# A minibinder against the sigma factor SigD

The target, ECF RNA polymerase sigma factor SigD from Planctomycetia (possibly one domain of it): MDATQTRTLQTESARSRAELARNWVKVQPSLMAFVVASTPQFSDAEDLLQDVAAEIAIRYDEYDNSRPFLPWALWIAKIKIADFYRGKRRDRVLFMGEAMDALADACSRVQQLMTEERDLLEYCLDQLTERSRRLLGLRYSDDLKPKQIADELGTSMGSVRVTLSRIRTTLMDCVQKRAAGEANVGN

The starting design, a 67-residue minibinder: MSELLKRVQEEVEEAEEEVKEILLDELERRGGSSDEEREDLEEQLSIIFRGMAFVFSSAIRRSFPFL

Backbone model:
Amino acid sequence: MDATQTRTLQTESARSRAELARNWVKVQPSLMAFVVASTPQFSDAEDLLQDVAAEIAIRYDEYDNSRPFLPWALWIAKIKIADFYRGKRRDRVLFMGEAMDALADACSRVQQLMTEERDLLEYCLDQLTERSRRLLGLRYSDDLKPKQIADELGTSMGSVRVTLSRIRTTLMDCVQKRAAGEANVGN
Amino acid sequence: MSELLKRVQEEVEEAEEEVKEILLDELERRGGSSDEEREDLEEQLSIIFRGMAFVFSSAIRRSFPFL
């Protein structure tokens, strides 16, 4: 195998790893909720989720990118849950078959709600002025307190608090109005 | 953001009812169940689905901190 073929394979592997990471971040809460519902203790759920993440990474080449990621990831989780219970006495409600499928479907529906909310929020953030987005970034991405932000921007702490409150209200109103508008359009 | 949390809670509650119906039907097919067995199942499901709702609400608060 020549150096060009090796470089191409390495580039494709880096893209696949990046794609997996993006997919994982999107669905991790839904996978966690599913695993928590399926295990007797929260500590078992954390360990099992780590095993699921590892299995997803190992088998990622089997994932069909034309199909939704979460259903495939939940299928992997079902396999790991079955392995977890192998040889154990069942001491609680066990979601198998139809019940486990219903639980997985519910996790998918909640994931869709969260995705829709994030998309609405992203749209509304883009409608803010550059200054307002910067102020939010200082407060919530950089975790600066209002006094630190005031020093950074050359204004008062009181002004920062009032402005942040106004921006949050504007965002909530935008998200609420757009959600109603999208529902009407989608009728 | 109480609207998202409300919708998520509704989905979790609907899922609990659906799973409950599935599991109660399985008990009947296996020879039926006592009132105590059904009550135990419903209590276990309530605990499970409250845990599920907690995971989702925690994730939402982390994802949307300024709403």

The site was largely helical and nonpolar, and the binder met it with two helices and a short tail. Binder helix 1 ran along the target from F95 to E117, with a salt bridge between binder E11 and target R109. Helix 2 lay between the target's P29 to A37 stretch and a surface formed by its F95, L103, V110 and M114. The tail, binder F64 to L67, reached a patch around target L121, Y140, R168 and L171.

All structures and outcomes described here were computed, so each verdict is a prediction and none rests on a measured affinity. Each variant was made from the current lead, initially the starting design, and compared with it. Swaps always name binder residues.

1. M1→H, I48→P and F56→M together were predicted to impair binding. Position 1 only grazed target E117 before and after. In helix 2, P48 kept target A37 but lost F95, while M56 kept target A33 and V110 but lost S30 and C107. Binder L67 also came away from target L121. Proline may have distorted the helix, and a flexible methionine probably covered less surface than the ring, but the two effects were not separated.

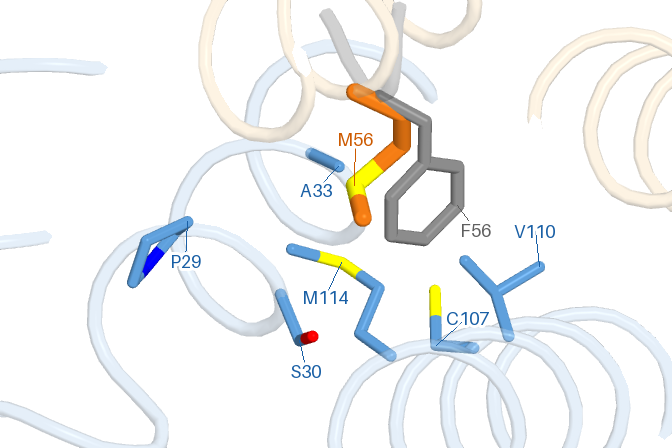
The F56→M swap near target S30, A33, C107 and V110, with the old side chain in gray, the new one in orange and target residues in blue. These views use one predicted model apiece and draw its polar contacts as dashes; a bond that most other predictions lack is treated as absent in the text.

2. The variant carrying I22→R, Q44→L and I60→P was predicted to impair binding severely. Binder I22 had rested against target E98 and A99, and I60 against target M114, while Q44 had no lasting contact. The variant could not be placed reliably on the target, so its new contacts were unknown. Proline was again a plausible cause, since it lacks the amide hydrogen that a helix uses for backbone hydrogen bonding.

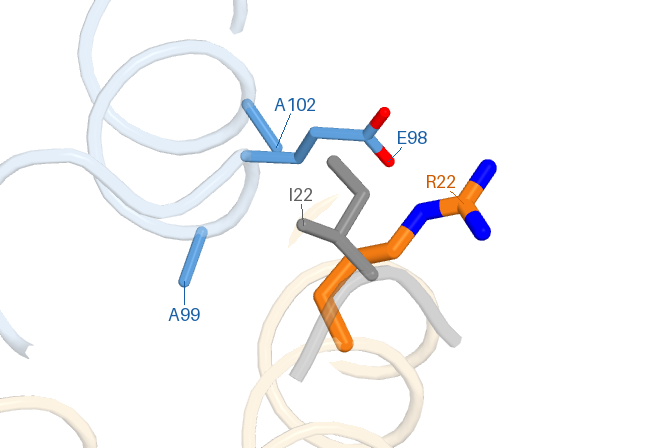
The I22→R swap beside target E98, A99 and A102.

3. Combining I22→L, I60→L and F64→Q was predicted to impair binding. L22 held target E98 but lost A99, and L60 stayed on target M114, which binder F56 now also reached. The clearest change was in the tail: F64 had lain against target E117, R118 and L121, whereas Q64 merely brushed L121. That leucine and the carbon stems of its charged neighbours offer a greasy surface, which a polar amide probably covered poorly.

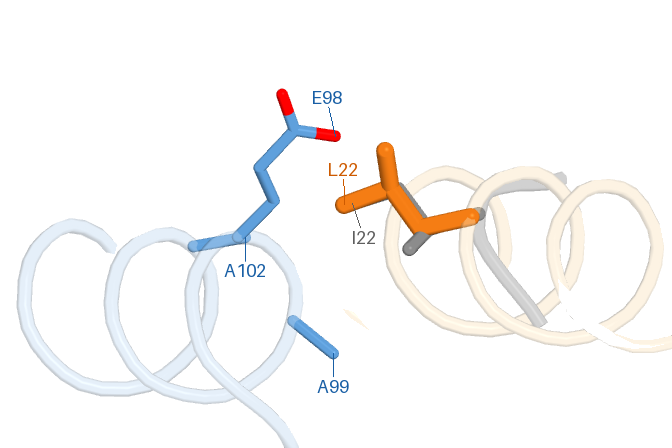
The I22→L swap with target E98, A99 and A102.

4. E11→Y, M52→L and F66→Q were predicted to impair binding greatly, and no dependable model of the complex emerged. The swaps removed the acid that had paired with target R109, reshaped the side chain between target A33 and L103, and replaced a ring that had sat among target L121, L125, Y140, R168 and L171. A polar residue in that mostly hydrophobic pocket seemed costly, though any of the swaps could have contributed.

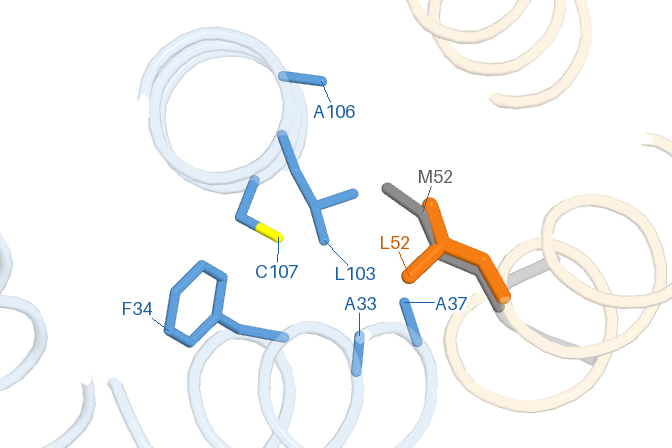
The M52→L swap among target A33, F34, A37 and L103.

5. The pair F49→D and F56→Y was predicted to impair binding sharply. Both sat in helix 2, where F49 had touched target L103 and F56 had touched target S30, A33, C107 and V110. The variant's position on the target was too uncertain to show what replaced those contacts. Aspartate was the more drastic change in chemistry, since a charge is expensive to bury beside a leucine.

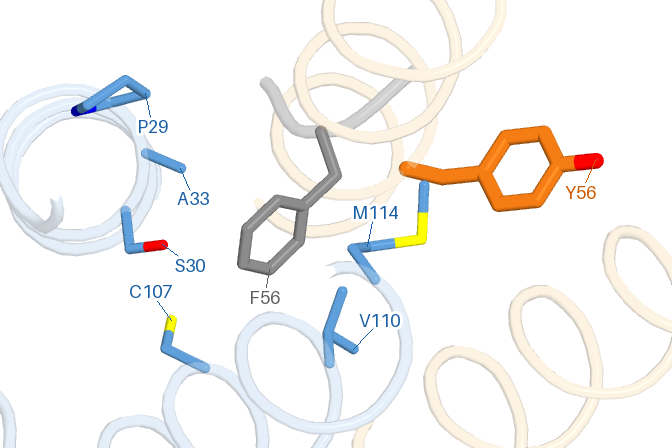
The F56→Y swap near target S30, A33, C107 and V110.

6. I48→L with F56→Y was predicted to improve binding, and this variant became the current lead. Y56 kept ring contact with target S30, A33 and V110, exchanged C107 for M114, and added a hydrogen bond to S30. L48 stayed on target A37 but lost F95. Tyrosine appeared to suit a nonpolar surface edged by a serine, although leucine's preference for helices may also have helped. Because the same tyrosine was present in variant 5, F49→D became the likely cause of that loss.

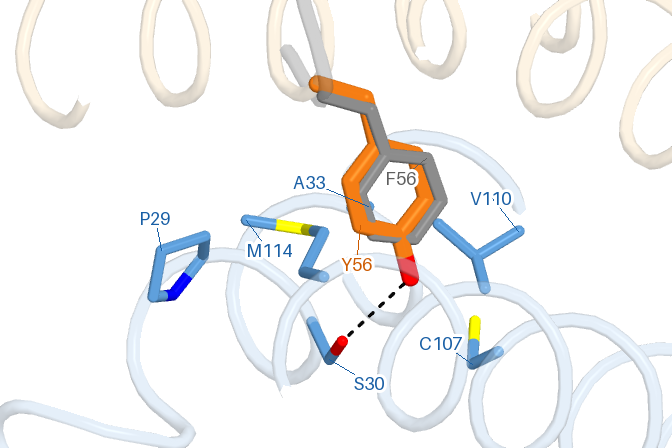
The F56→Y swap with target S30, A33, V110 and M114.

7. Introducing L45→F, F64→W and F66→M was predicted to impair binding heavily. In the lead, L45 touched target F95, while the two tail phenylalanines shared target L121 and covered the surface around it. No credible bound arrangement was found for the variant. All the replacements were hydrophobic, which suggested that size and shape mattered as well, but the responsible position could not be identified.

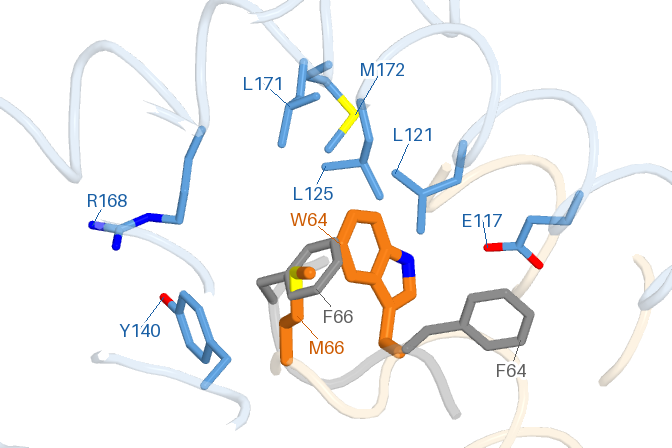
The F66→M and F64→W swaps among target E117, L121, Y140, R168 and L171.

8. E3→R, S63→R and F66→V were predicted to improve binding, and all three were carried forward into a new lead. E3 had made no steady contact, whereas R3 formed a salt bridge with target E117. S63 had only skimmed target R118; R63 reached target P29, hydrogen-bonded to the backbone of target V25 and K26, and made a backbone hydrogen bond to R118. V66 remained in the tail's pocket, trading target L125 for L136 and adding a backbone hydrogen bond to target R168, perhaps because a smaller side chain let the tail settle closer. Binder L48 also gained target F95, and binder L67 gained target E117. No single swap could be credited.

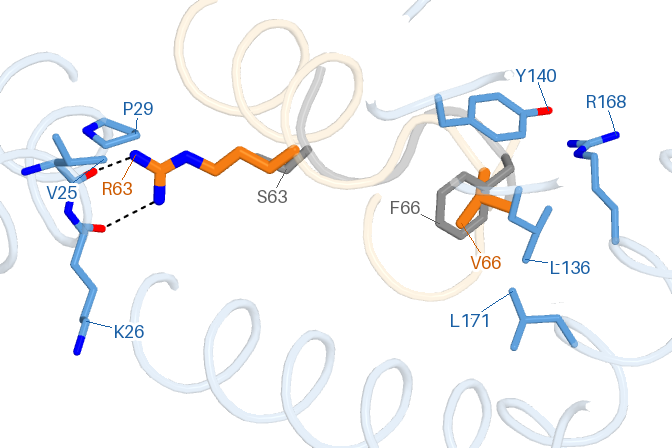
The F66→V and S63→R swaps with target V25, K26, P29, L136, Y140 and R168.

9. R3→L and L4→G, at the start of helix 1, were predicted to impair binding strongly. Leucine could not keep the salt bridge to target E117, and glycine removed the side chain that had lain against target L113 and E117. The complex could not be modelled with confidence. Glycine also tends to loosen helices, so both lost contact and fraying were possible causes.

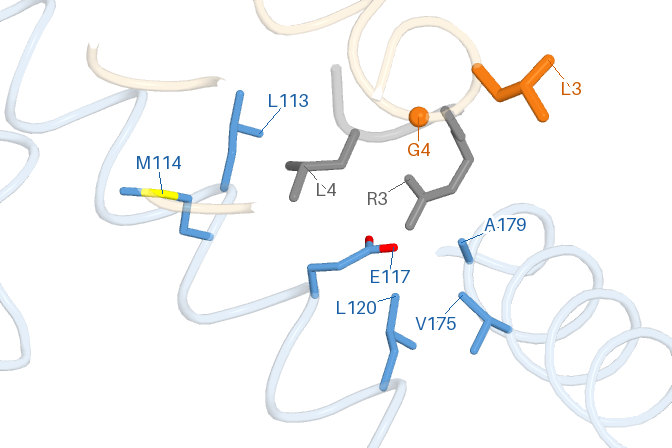
The R3→L and L4→G swaps, with the variant laid onto the earlier design's pose, near target L113, M114 and E117.

10. A variant with E18→D, F49→W and V66→W was predicted to impair binding by a wide margin. The shorter D18 no longer held target A102, and W49 lost the contact with target L103. W66 still touched target L121, Y140 and L171 but gave up L136 and R168, including the backbone hydrogen bond. Binder R63 lost its own backbone bond to target R118, and their positive charges now lay close together. The tryptophans may have been too bulky to sit as their predecessors had.

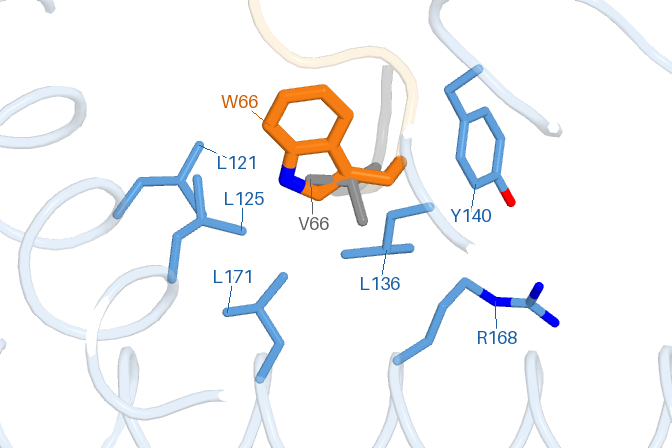
The V66→W swap among target L121, L136, Y140, R168 and L171.

11. R3→K, R7→K and P65→I left predicted binding about the same, and the lead was retained. K7 touched target L113 and I65 touched target Y140, as the old residues had, but K3 did not keep the salt bridge to target E117. Elsewhere, binder L41 and F49 gained target V93 and F95 respectively, and binder L67 exchanged target E117 for V175. Either the salt bridge contributed little or these gains offset its loss.

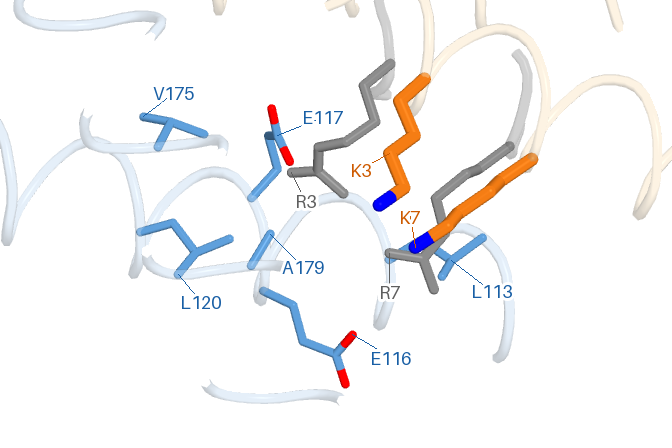
The R3→K and R7→K swaps beside target L113, E116 and E117.

12. Together, E11→A, A15→L and I60→T were predicted to impair binding severely, leaving no trustworthy placement of the binder. Alanine removed the side chain that had paired with target R109 and touched V110. Leucine added bulk where A15 had just reached target A106, and threonine put a hydroxyl where I60 had met target M114. Lost charge pairing, crowding and weaker hydrophobic contact were all reasonable explanations.

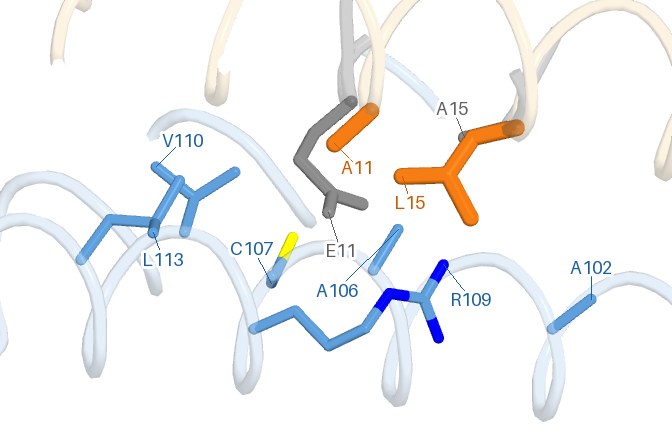
The E11→A and A15→L swaps, with the variant superimposed on the earlier design's pose, near target A106, R109 and V110.

13. With L23→V and F64→M, predicted binding was essentially unchanged, and neither swap was kept. V23 held target L94 but lost A99, while M64 preserved the ring's contacts with target E117, R118 and L121. Binder L45 shifted from target F95 to L94, binder R63 lost its bond to target K26, and binder L67 left target E117. Set beside the glutamine of variant 3, methionine suggested that position 64 needed nonpolar surface but not necessarily a ring.

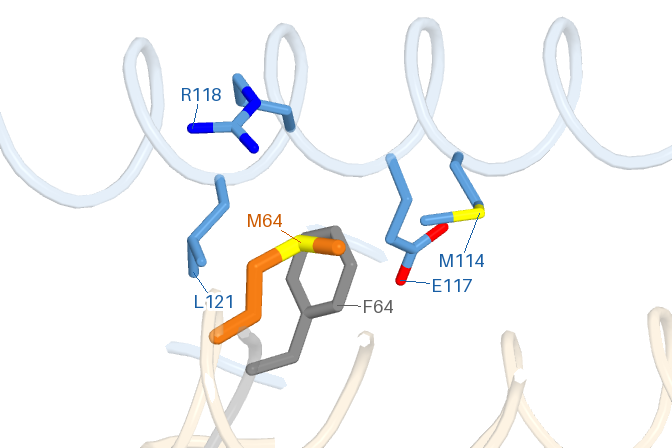
The F64→M swap against target E117, R118 and L121.

14. R7→Q and I22→F made no appreciable difference to predicted binding, so the lead stood. Q7 still lay against target L113, suggesting that this contact did not need a charge. F22 kept target E98 and A99 and extended to A102, and binder V19 gained target A99. The added contact brought no evident benefit, for reasons the structure did not reveal.

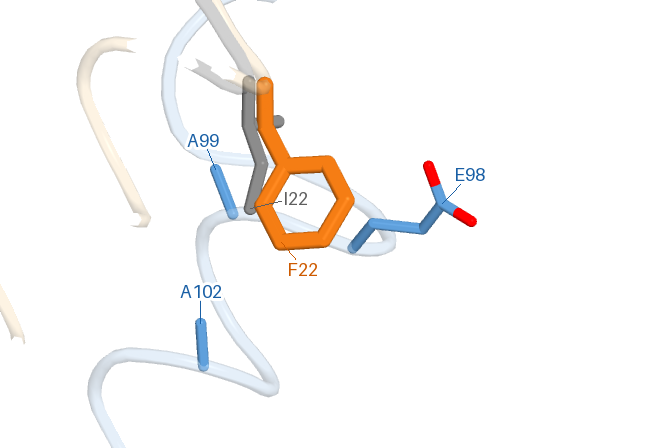
The I22→F swap beside target E98, A99 and A102.

15. The combination of I22→V, F49→H and A59→K was predicted to impair binding greatly. No reliable complex was obtained, leaving only the old contacts as a guide. Valine shortened the side chain facing target E98 and A99, histidine made the partner of target L103 more polar, and lysine put a long, charged chain where alanine had fitted against target P29. Since position 22 had just tolerated a different hydrophobic residue, the helix 2 swaps seemed the likelier causes.

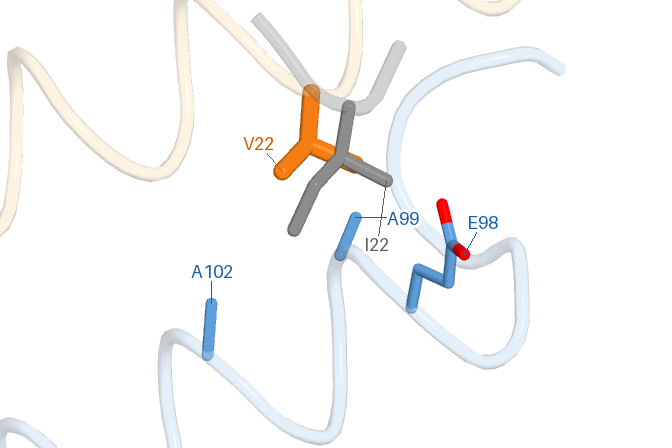
The I22→V swap near target E98, A99 and A102.

16. Predicted binding stayed about level after L23→Y, R63→S and F64→M, and the lead was kept. Y23 retained target L94 and A99, hydrogen-bonded to the L94 backbone and reached target M96, as did binder I22 and E26. S63 hydrogen-bonded to target R118 but gave up V25, K26 and P29, while M64 again preserved its position's contacts. Binder L45 and L48 both lost target F95, and binder L67 lost target E117. The gains and losses may have cancelled, or each may have been minor.

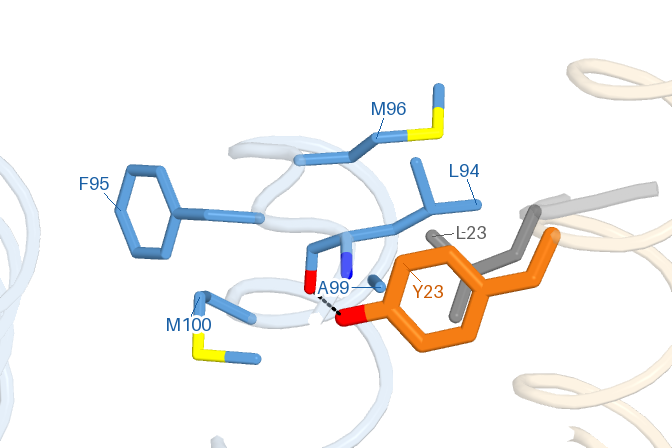
The L23→Y swap with target L94, F95, M96 and A99.

17. R63→Q and P65→V were predicted to leave binding much as it was, and were not adopted. Q63 kept the backbone hydrogen bond to target R118 without reaching V25, K26 or P29, and V65 stayed against target Y140. Binder L67 exchanged target E117 for V175, and binder L48 lost target F95. With variants 11 and 16, this suggested that neither arginine from variant 8 was essential by itself. F66→V was therefore a plausible source of that gain, though it was never tested alone.

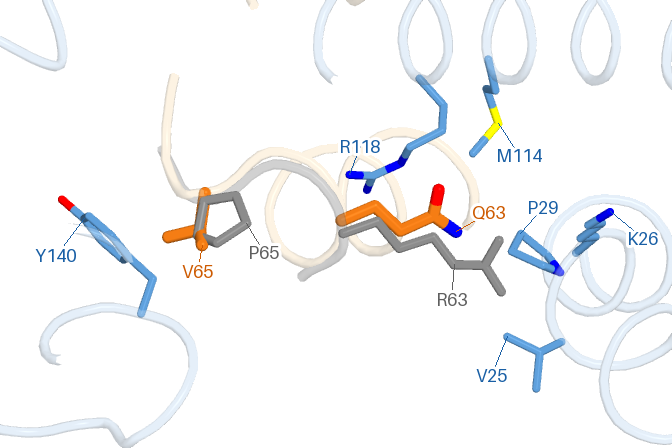
The R63→Q and P65→V swaps near target V25, K26, P29, R118 and Y140.

The best design overall was variant 8, which carried E3→R, I48→L, F56→Y, S63→R and F66→V. It was predicted to bind better than the start, and its interface was modelled with confidence.

Its sequence: MSRLLKRVQEEVEEAEEEVKEILLDELERRGGSSDEEREDLEEQLSILFRGMAFVYSSAIRRRFPVL

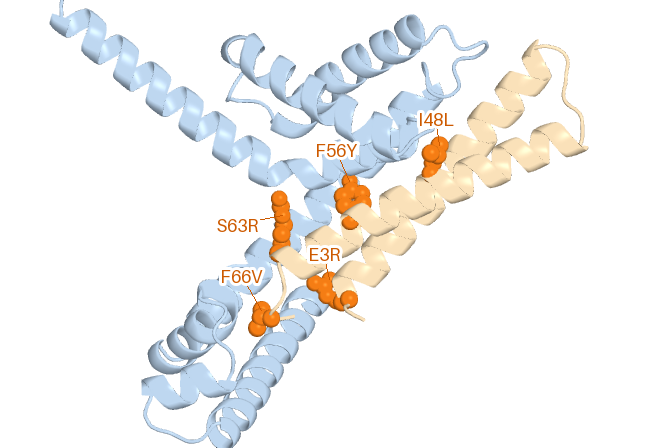
The whole final complex, with the target in pale blue, the binder in pale orange and the side chains that differ from the start as orange spheres.

The predictions favored an unbroken helix 2 with a hydrophobic face: L48 against target A37 and F95, F49 and M52 against target L103, a small A59 against target P29, and I60 against target M114. At position 56 they favored a tyrosine able to hydrogen-bond to target S30. In the tail, they accepted phenylalanine or methionine at 64 and favored a compact valine at 66, in the pocket lined by target L121, L136, Y140 and L171. On helix 1, they supported keeping L4 against target L113 and E11 paired with target R109. Binder positions 7, 22, 23, 63 and 65 allowed more variety.

The changes to avoid were inferred from combined swaps, so each remains tentative. Predicted binding fell in every variant that replaced binder F49, E11 or I60, or that put proline or glycine into a helix. It also fell with glutamine or tryptophan at 64 or 66, methionine at 66, or a larger residue at 15, 45 or 59. Overall, the predictions favored nonpolar side chains sized to fit the site, with polar groups placed where the target offered a partner.